# Recognition of an Hsp20/alpha crystallin family protein by a minibinder

The target is an Hsp20/alpha crystallin family protein from unclassified candidate division Zixibacteria.

Target sequence: MNMKDKKRRNQMYLEFYSQVYAPPVEIEESKNGYRISMELPGSLRDDIKVWAEQGILTITGEKKAPFSDSEEEKGSRLMAERVFGKFSRSFQLPEDADTSRIEANFDNGILTVEIPKSEKAKPKDIRIN

Starting binder sequence: MSEELSLKLYKREPGYYSFAFHFDDIVFFFSVTADDDDTLEEVAEDALEQARFLAEQLERHEQ

Co-folded model of the target and the binder:
Amino acid sequence: MNMKDKKRRNQMYLEFYSQVYAPPVEIEESKNGYRISMELPGSLRDDIKVWAEQGILTITGEKKAPFSDSEEEKGSRLMAERVFGKFSRSFQLPEDADTSRIEANFDNGILTVEIPKSEKAKPKDIRIN
Amino acid sequence: MSEELSLKLYKREPGYYSFAFHFDDIVFFFSVTADDDDTLEEVAEDALEQARFLAEQLERHEQ
């Protein structure tokens, strides 16, 4: 194995591991709508934004490290498996999702977004004037 | 087109393909709906087209 091949493989591996903070998500469909559940342990409700625009639901926020950058304490991290920082996840919604009636709740570190289905799935009768 | 907009497949799930996008100094994830008949190439092209508008939304909502 030459140095060139080893260097390329290591670079690819590092980029994969270092790039991604994507909070885990589940999307469920029922008769009445859609539910998106996102795990955000240690996040504050005020640091989370949820909005929908042009059929896309977006959840953004920032998970802030406790006591980091404190003037009282400057130390080194000996192990850093917790993930902190900004995150952004956007989801294209099915066409029958009614984004005018979205409800969101944050409890026990889980953000739950509920989106009803539209009642306009039926064909329209066209009026002749 | 942005020189810094790039796309990588993050995850394939039933009903969704998820992509990671880099735009300027922002990394964001965009999950798009997909049918069983859609190819990765078709889905990625659709996601890339939408990603420009999504990036603009994200910038507006940071203000």
């Amino acid at each position: 194995m030459n140095m060139k091949d080893k260097k390329r493989r290591n670079q690819m591996y590092l980029e994969f591991y270092s790039q991604v903070y994507a909070p885990p998500v589940e999307i469920e469909e029922s008769k009445n709508g859609y539910r998106i559940s996102m795990e955000l342990p240690g996040s504050l409700r005020d640091d989370i934004k949820v909005w929908a625009e042009q059929g896309i639901l977006t959840i953004t926020g920032e998970k802030k490290a406790p006591f980091s950058d404190s003037e009282e304490e400057k130390g080194s991290r000996l192990m850093a498996e917790r993930v902190f920082g900004k995150f952004s996840r956007s989801f294209q919604l099915p066409e029958d999702a009614d984004t005018s009636r979205i409800e969101a709740n944050f409890d026990n570190g889980i953000l739950t977004v509920e989106i009803p289905k539209s009642e306009k799935a039926k064909p329209k009768d066209i009026r002749i004037n | 087109m942005s020189e810094e907009l790039s796309l990588k497949l993050y995850k394939r799930e039933p009903g969704y393909y998820s992509f990671a996008f880099h735009f300027d100094d922002i990394v964001f994830f965009f999950s798009v709906t997909a049918d069983d008949d859609d190819t990765l190439e078709e889905v990625a092209e659709d996601a890339l087209e939408q990603a420009r508008f999504l990036a603009e939304q994200l910038e507006r909502h940071e203000q």

All structures here are computer models, and all effects on binding are predicted by evaluating their interfaces, not measured.

## Step 1: Y16L/F28Q/F30W/L58F

This combination is predicted to diminish binding sharply relative to the starting design, the initial reference. In that design, binder Y16 rests on target I27 and hydrogen-bonds to the backbone of target Q92, while binder F30 lies against target I56, S90 and Q92. Leucine cannot make that side-chain bond, and tryptophan may crowd the site, but the variant yields no reliable pose to confirm either idea.

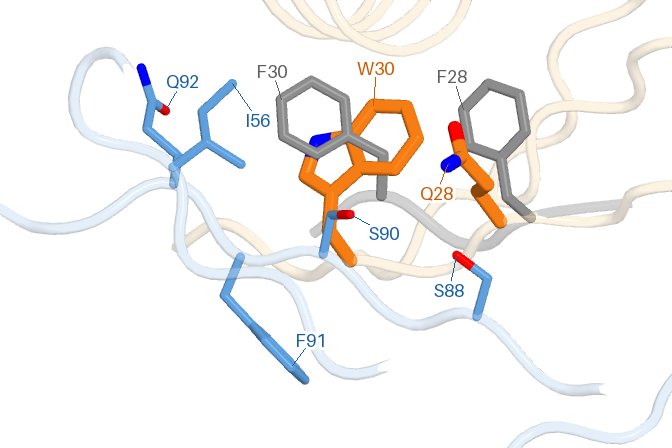
F30W and F28Q are laid onto the earlier pose near target I56, S88, S90 and Q92, with old side chains gray, new ones orange and target residues blue. Throughout, dashed lines are the polar contacts of just the one model drawn; a bond that most other predictions lack is treated as absent in the text.

## Step 2: F28L/S31N/V32L/T33G

The variant ranks worse. In the reference, the backbone of binder S31 pairs with target S90 and Q92, and binder V32 and T33 also engage that glutamine. Now the binder shifts: its N31 hydrogen-bonds to target R89, and its L32 and G33 lose steady contact. Glycine lacks threonine's hydroxyl and favors strands poorly, which may loosen the pairing.

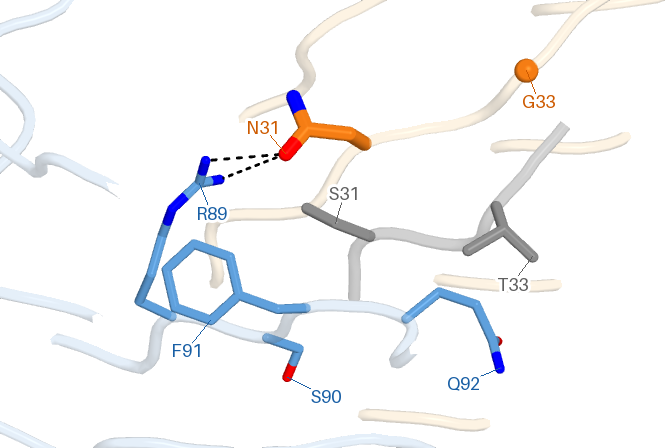
S31N and T33G are shown with target R89, S90, F91 and Q92.

## Step 3: V32L

On its own, V32L is predicted to be very harmful. The valine lies against target Q92, between binder residues that hydrogen-bond to the target's backbone. Its branching close to the main chain suits a β-strand, so leucine may support this segment less well, though no dependable pose emerges.

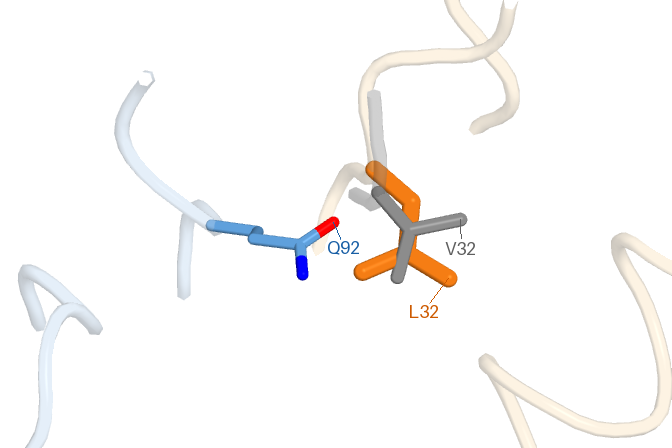
V32L is superimposed on the earlier pose beside target Q92.

## Step 4: D46T/Q57E/L58I/E62M

These substitutions, all in the binder's helix, are predicted to improve binding, and the variant becomes the reference. Binder I58 keeps leucine's contact with target W51 and adds target S88. Binder M62 lies against target K86, whereas glutamate had no steady partner. Binder T46 makes no lasting contact, and E57 only grazes target W51.

As the pose adjusts, binder Q50 meets target I56, and binder H22 and F29 reach target Y13 and Y17, respectively. Target E53 loses its salt bridge to binder R60 and its hydrogen bond to binder H61. Broader nonpolar packing plausibly outweighs these losses, but no single substitution can be credited.

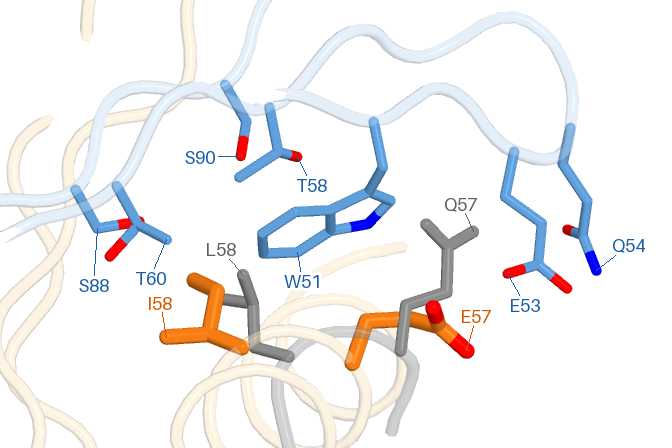
L58I and Q57E are shown with target W51, E53, T58, T60 and S88.

## Step 5: L7Y/K8M/A20M/I58Y

This design is a much poorer predicted binder. Binder Y58 contacts target T60 in place of W51 and S88, perhaps because the ring does not fit isoleucine's space. Binder positions 8 and 20 both leave target Y13. In the shifted pose, binder V27 pairs with the backbone of target K86, and binder Y16 loses target I27 and Q92.

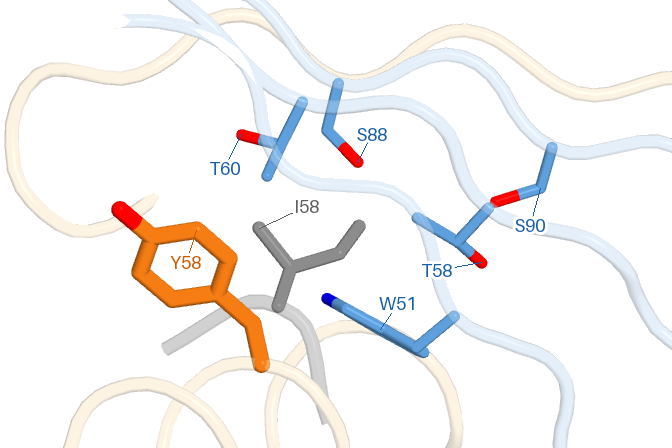
I58Y is shown with target W51, T58, T60, S88 and S90.

## Step 6: K8E/F29L/E57I/R60V

The variant ranks far worse. Binder L29 preserves the backbone bonds to target S88 and S90, but covers only target A22 and R89, where phenylalanine also reached Y17 and V20. Binder E8 leaves target Y13, and binder Y16 again loses its partners as the pose moves. Local strand pairing alone seems insufficient to hold the reference arrangement.

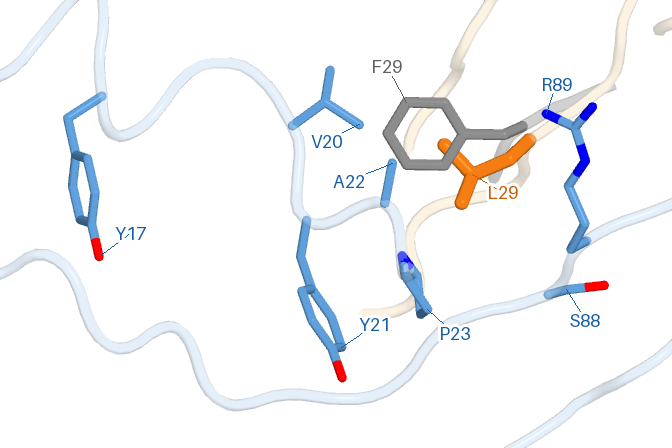
F29L is shown with target Y17, V20, A22, S88 and R89.

## Step 7: F21Y

Adding this single hydroxyl is predicted to impair binding severely. Binder F21 hydrogen-bonds to target Y13 through its backbone; tyrosine loses that bond, and binder Q50 also leaves target I56. Since the lost bond involves the main chain, the effect is probably indirect, perhaps through disturbed packing within the binder.

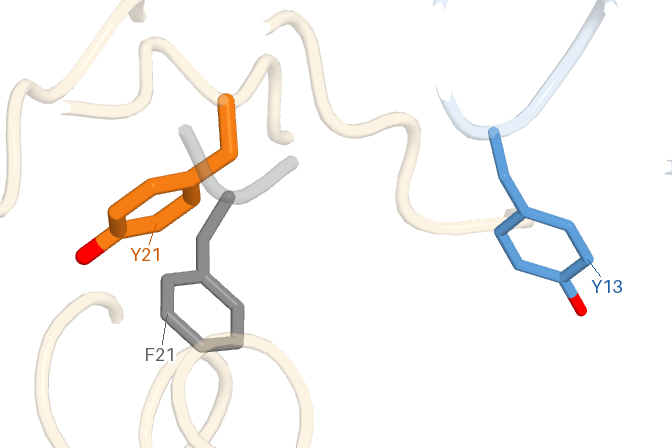
F21Y is shown beside target Y13.

## Step 8: A20W/F21L/I58V/Q63E

Together, these are predicted to be strongly harmful, and the complex cannot be modelled with confidence. Binder A20 sits against target Y13 and Y17, where there may be little room for tryptophan. Valine also shortens the binder side chain that meets target W51 and S88. The separate effects are unresolved.

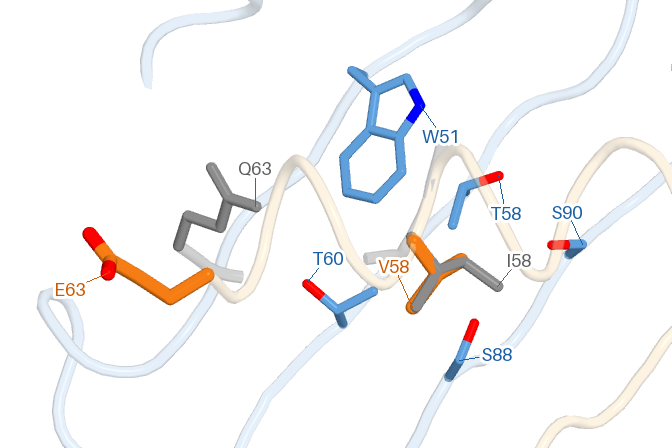
I58V and Q63E are shown in a view that includes target W51, T58, T60 and S88.

## Step 9: K8E/H22E/F28Y/F53M

The result is a poorer predicted binder. Binder E8 only brushes target Y13, on which lysine rested, and binder E22 trades that tyrosine for target F16. Binder Y28 retains target S88, but M53 gives up the phenyl ring's contacts with target E53 and Q54. New hydrogen bonds to target R89 and W51 apparently fail to offset the reduced packing.

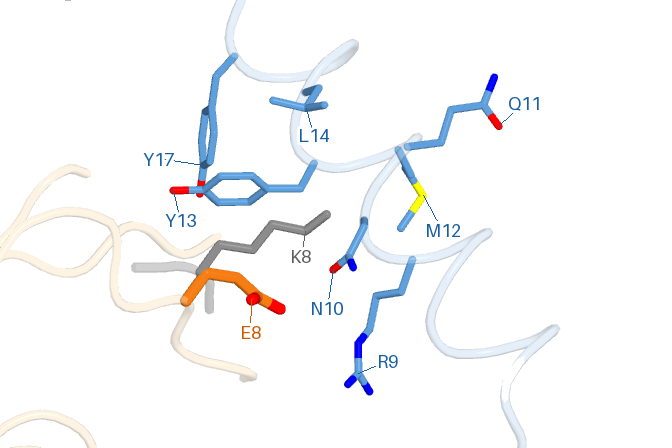
K8E is shown with target residues R9 through L14 and Y17.

## Step 10: H22W

H22W is predicted to diminish binding greatly. Histidine lies against target Y13, whereas tryptophan merely skims target V20. The binder moves, bringing its I26 onto target K86 and F87 and pulling its Y16 off target I27 and Q92. The larger ring may be incompatible with the reference pose.

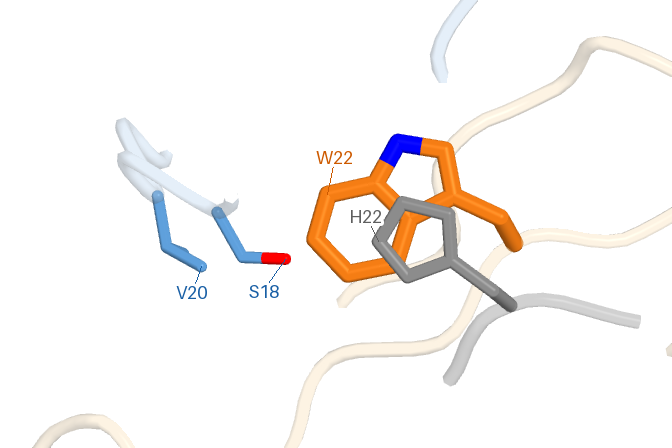
H22W is shown near target S18 and V20, with the old binder laid onto the new pose.

## Step 11: Q50H/L54M/H61N/M62E

This set ranks much worse and gives no trustworthy pose. It alters much of the helix's contact face: binder Q50 and L54 cover target I56, H61 lies on target W51, and M62 meets target K86. Losing the ring against tryptophan could contribute, and the possible charge pairing of binder E62 with target K86 does not rescue the combination.

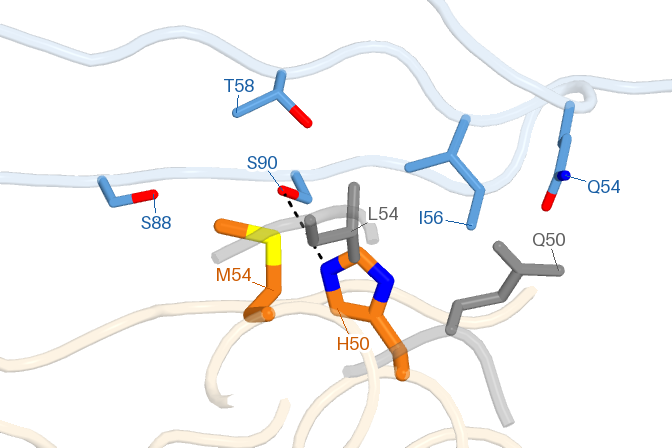
Q50H and L54M are shown with target Q54, I56, T58, S88 and S90.

## Step 12: F28G/Q50W/E57Q/I58M

These substitutions are predicted to impair binding markedly. Binder W50 reaches target Q92 as well as I56, and binder Q57 hydrogen-bonds to target W51. However, binder G28 and M58 largely relinquish target S88, and the shifted pose detaches binder Y16. Removing a large ring from the pairing strand may cost more than the new contacts return.

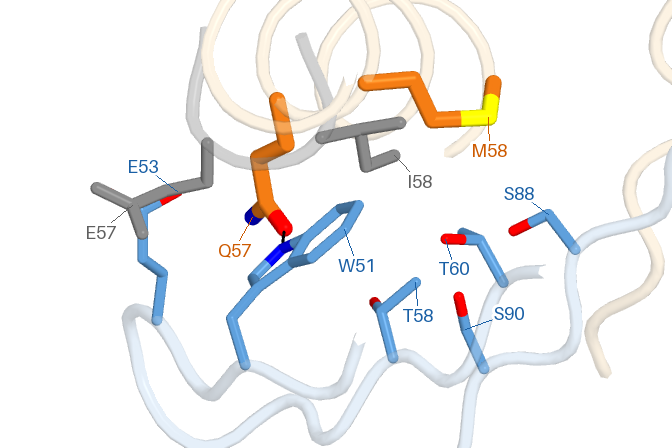
I58M and E57Q are shown with target W51, E53, T58, T60 and S88.

## Step 13: K8R

K8R is predicted to be harmless, ranking about level with the reference, which retains lysine. Arginine keeps the length and positive charge roughly intact but rests on target F16 instead of Y13. Binder A20 and F29 leave target Y17, and binder H22 leaves target Y13, suggesting that these particular contacts are dispensable.

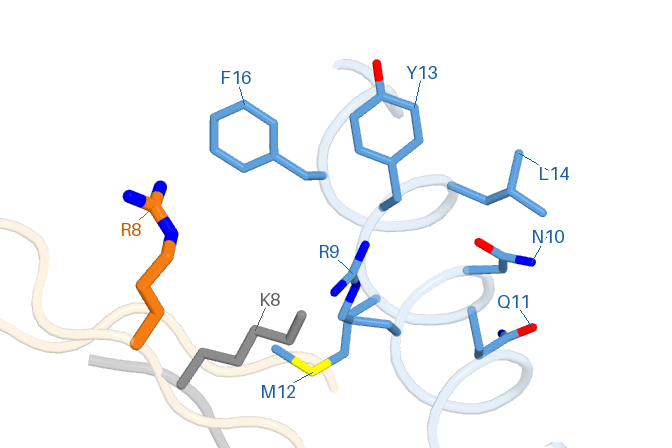
K8R is shown with target residues R9 through L14 and F16.

## Step 14: K8R/L9V/Y16F/E57R

This variant is a far poorer predicted binder, with no settled pose. K8R is tolerated alone, so suspicion falls on the other substitutions or their combination. Y16F removes the hydroxyl available to bond with the backbone of target Q92, a plausible cost that is not isolated here.

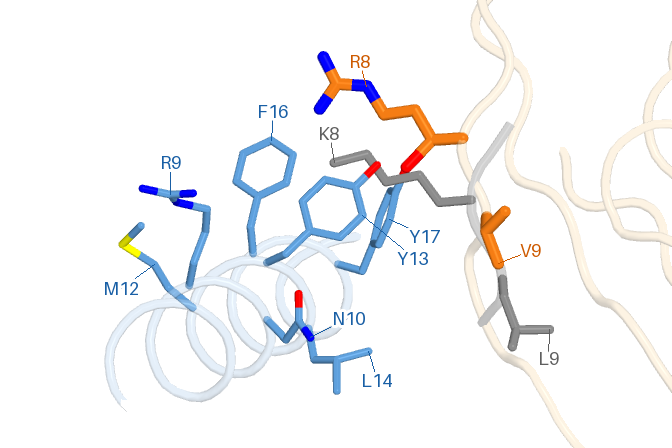
K8R and L9V are shown with target residues including Y13, L14, F16 and Y17.

## Step 15: A20K/V27L/F53W/E57L

The design ranks far below the reference, and its placement is uncertain. Binder A20 and V27 are small residues adjoining target Y17, while binder F53 lies over target E53 and Q54. Enlarging all of them may overfill the interface.

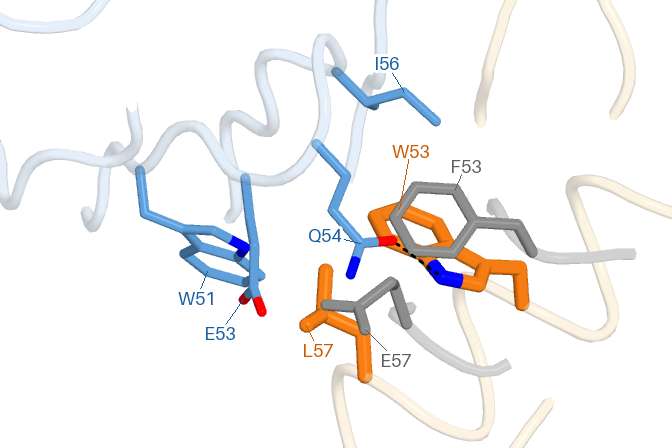
F53W and E57L are shown with target W51, E53, Q54 and I56.

## Step 16: K8L

Leucine here is predicted to be highly harmful. It keeps lysine's contact with target Y13 and adds packing and a backbone hydrogen bond to target Y17. The losses, at binder H22 and F29, also occur with the harmless K8R, so contacts do not explain the result. A preference for a long, positively charged side chain would fit all the variants at this position.

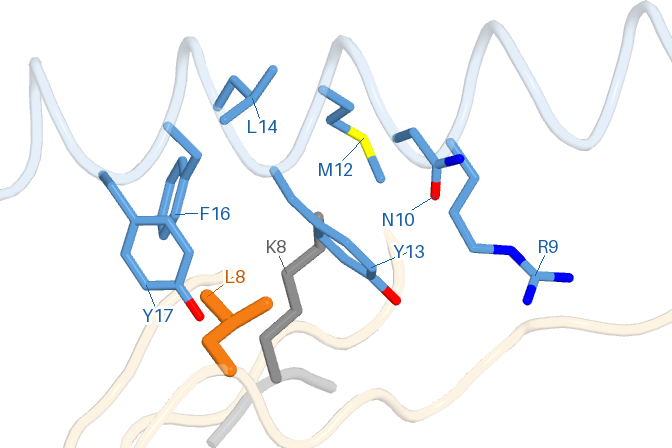
K8L is shown with target residues including Y13, L14, F16 and Y17.

## Step 17: Y10I/A20Y/Q50F/E57T

A large drop in binding is predicted for this set, which has no convincing pose. Binder Y10 loses the ring that lightly touches target Y17, A22 and R89, and Q50 turns aromatic beside target I56. Binder A20 is enlarged again, consistent with limited room by target Y13, though it is never changed alone.

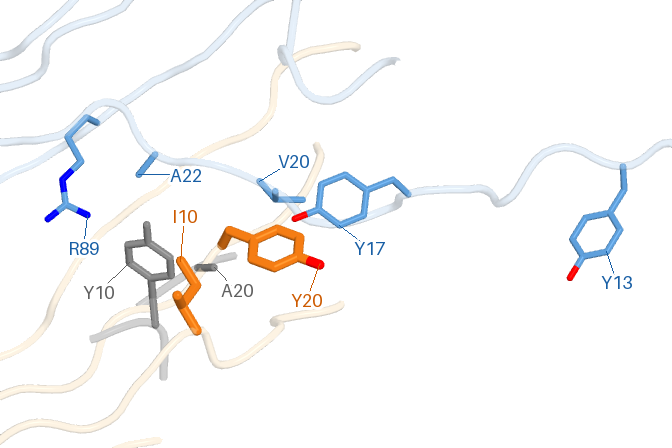
A20Y and Y10I are shown with target Y13, Y17, V20, A22 and R89.

## Step 18: L7F

L7F is predicted to boost binding and is carried into the reference. Neither leucine nor phenylalanine at this strand position steadily touches the target, and binder A20 and F29 actually lose target Y17. The contacts offer no explanation; better packing within the binder is one possibility.

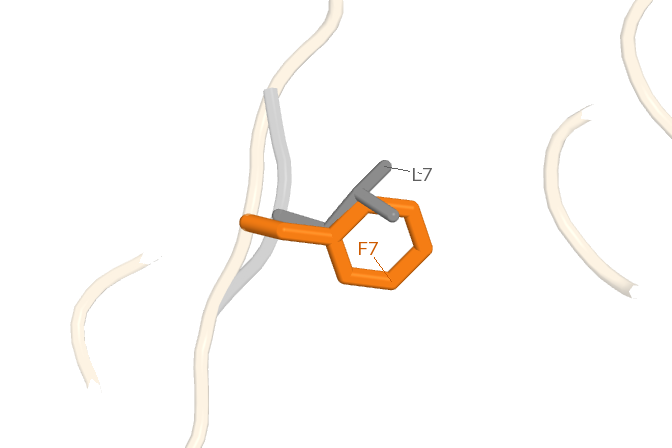
L7F is shown with no target residue close enough to be drawn.

## Step 19: L9W/F30A/S31T/E57Q

This combination ranks much worse, and no reliable complex is obtained. Alanine removes the binder ring spanning target I56, S90 and Q92, while threonine adds a branch where binder S31 pairs with the target's strand and meets its F91. Either could disrupt the center of the interface, and L9W may disturb the binder's fold.

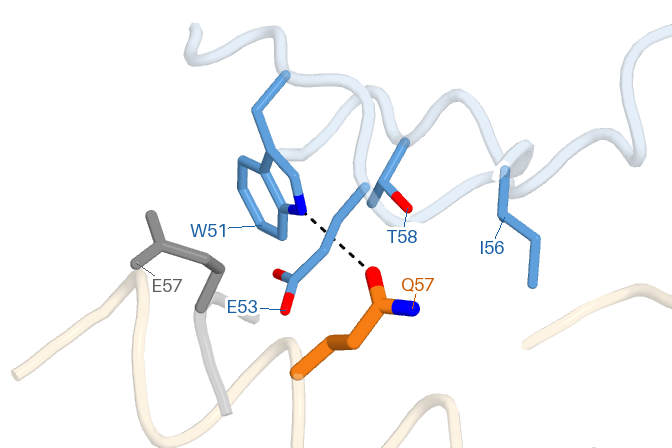
E57Q is shown with target W51, E53, I56 and T58.

## The final design and what the target favors

The best design carries L7F/D46T/Q57E/L58I/E62M. It is a far better predicted binder than the starting design, and its interface is modelled with confidence.

Final binder sequence: MSEELSFKLYKREPGYYSFAFHFDDIVFFFSVTADDDDTLEEVAETALEQARFLAEEIERHMQ

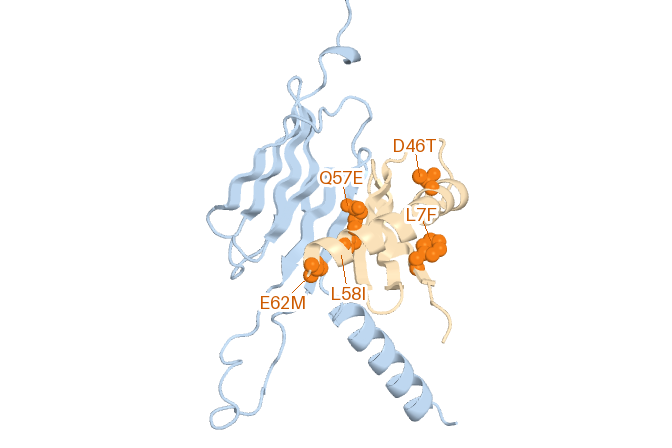
The whole final complex is shown with the target pale blue, the binder pale orange and side chains that differ from the start as orange spheres.

The predictions favor a binder strand that pairs, through F29 and S31, with the backbone of target S88, S90 and Q92. Phenylalanines at binder positions 28 to 30 cover target S88, V20, A22, R89 and I56. A small serine at 31, valine at 32 and hydrogen-bonding threonine at 33 complete the strand. Binder Y16 supplies a ring for target I27 and a hydrogen bond to Q92, contacts repeatedly lost in poorly ranked poses.

Alongside, the models favor a largely nonpolar helix face, with binder Q50 and L54 on target I56, F53 on target E53 and Q54, I58 and H61 on target W51, and M62 on target T60 and K86. The salt bridge to target E53 appears expendable. These preferences come from grouped substitutions and are less certain individually.

Single substitutions support phenylalanine at binder positions 7 and 21 and lysine or arginine at 8. They argue against leucine at 8 or 32, tyrosine at 21 and tryptophan at 22. Grouped substitutions also discourage bulk at binder position 20, aromatic rings at 58 and stripping side chains from the pairing strand. Extra contacts offer little predicted benefit when they come with displacement of the binder's Y16.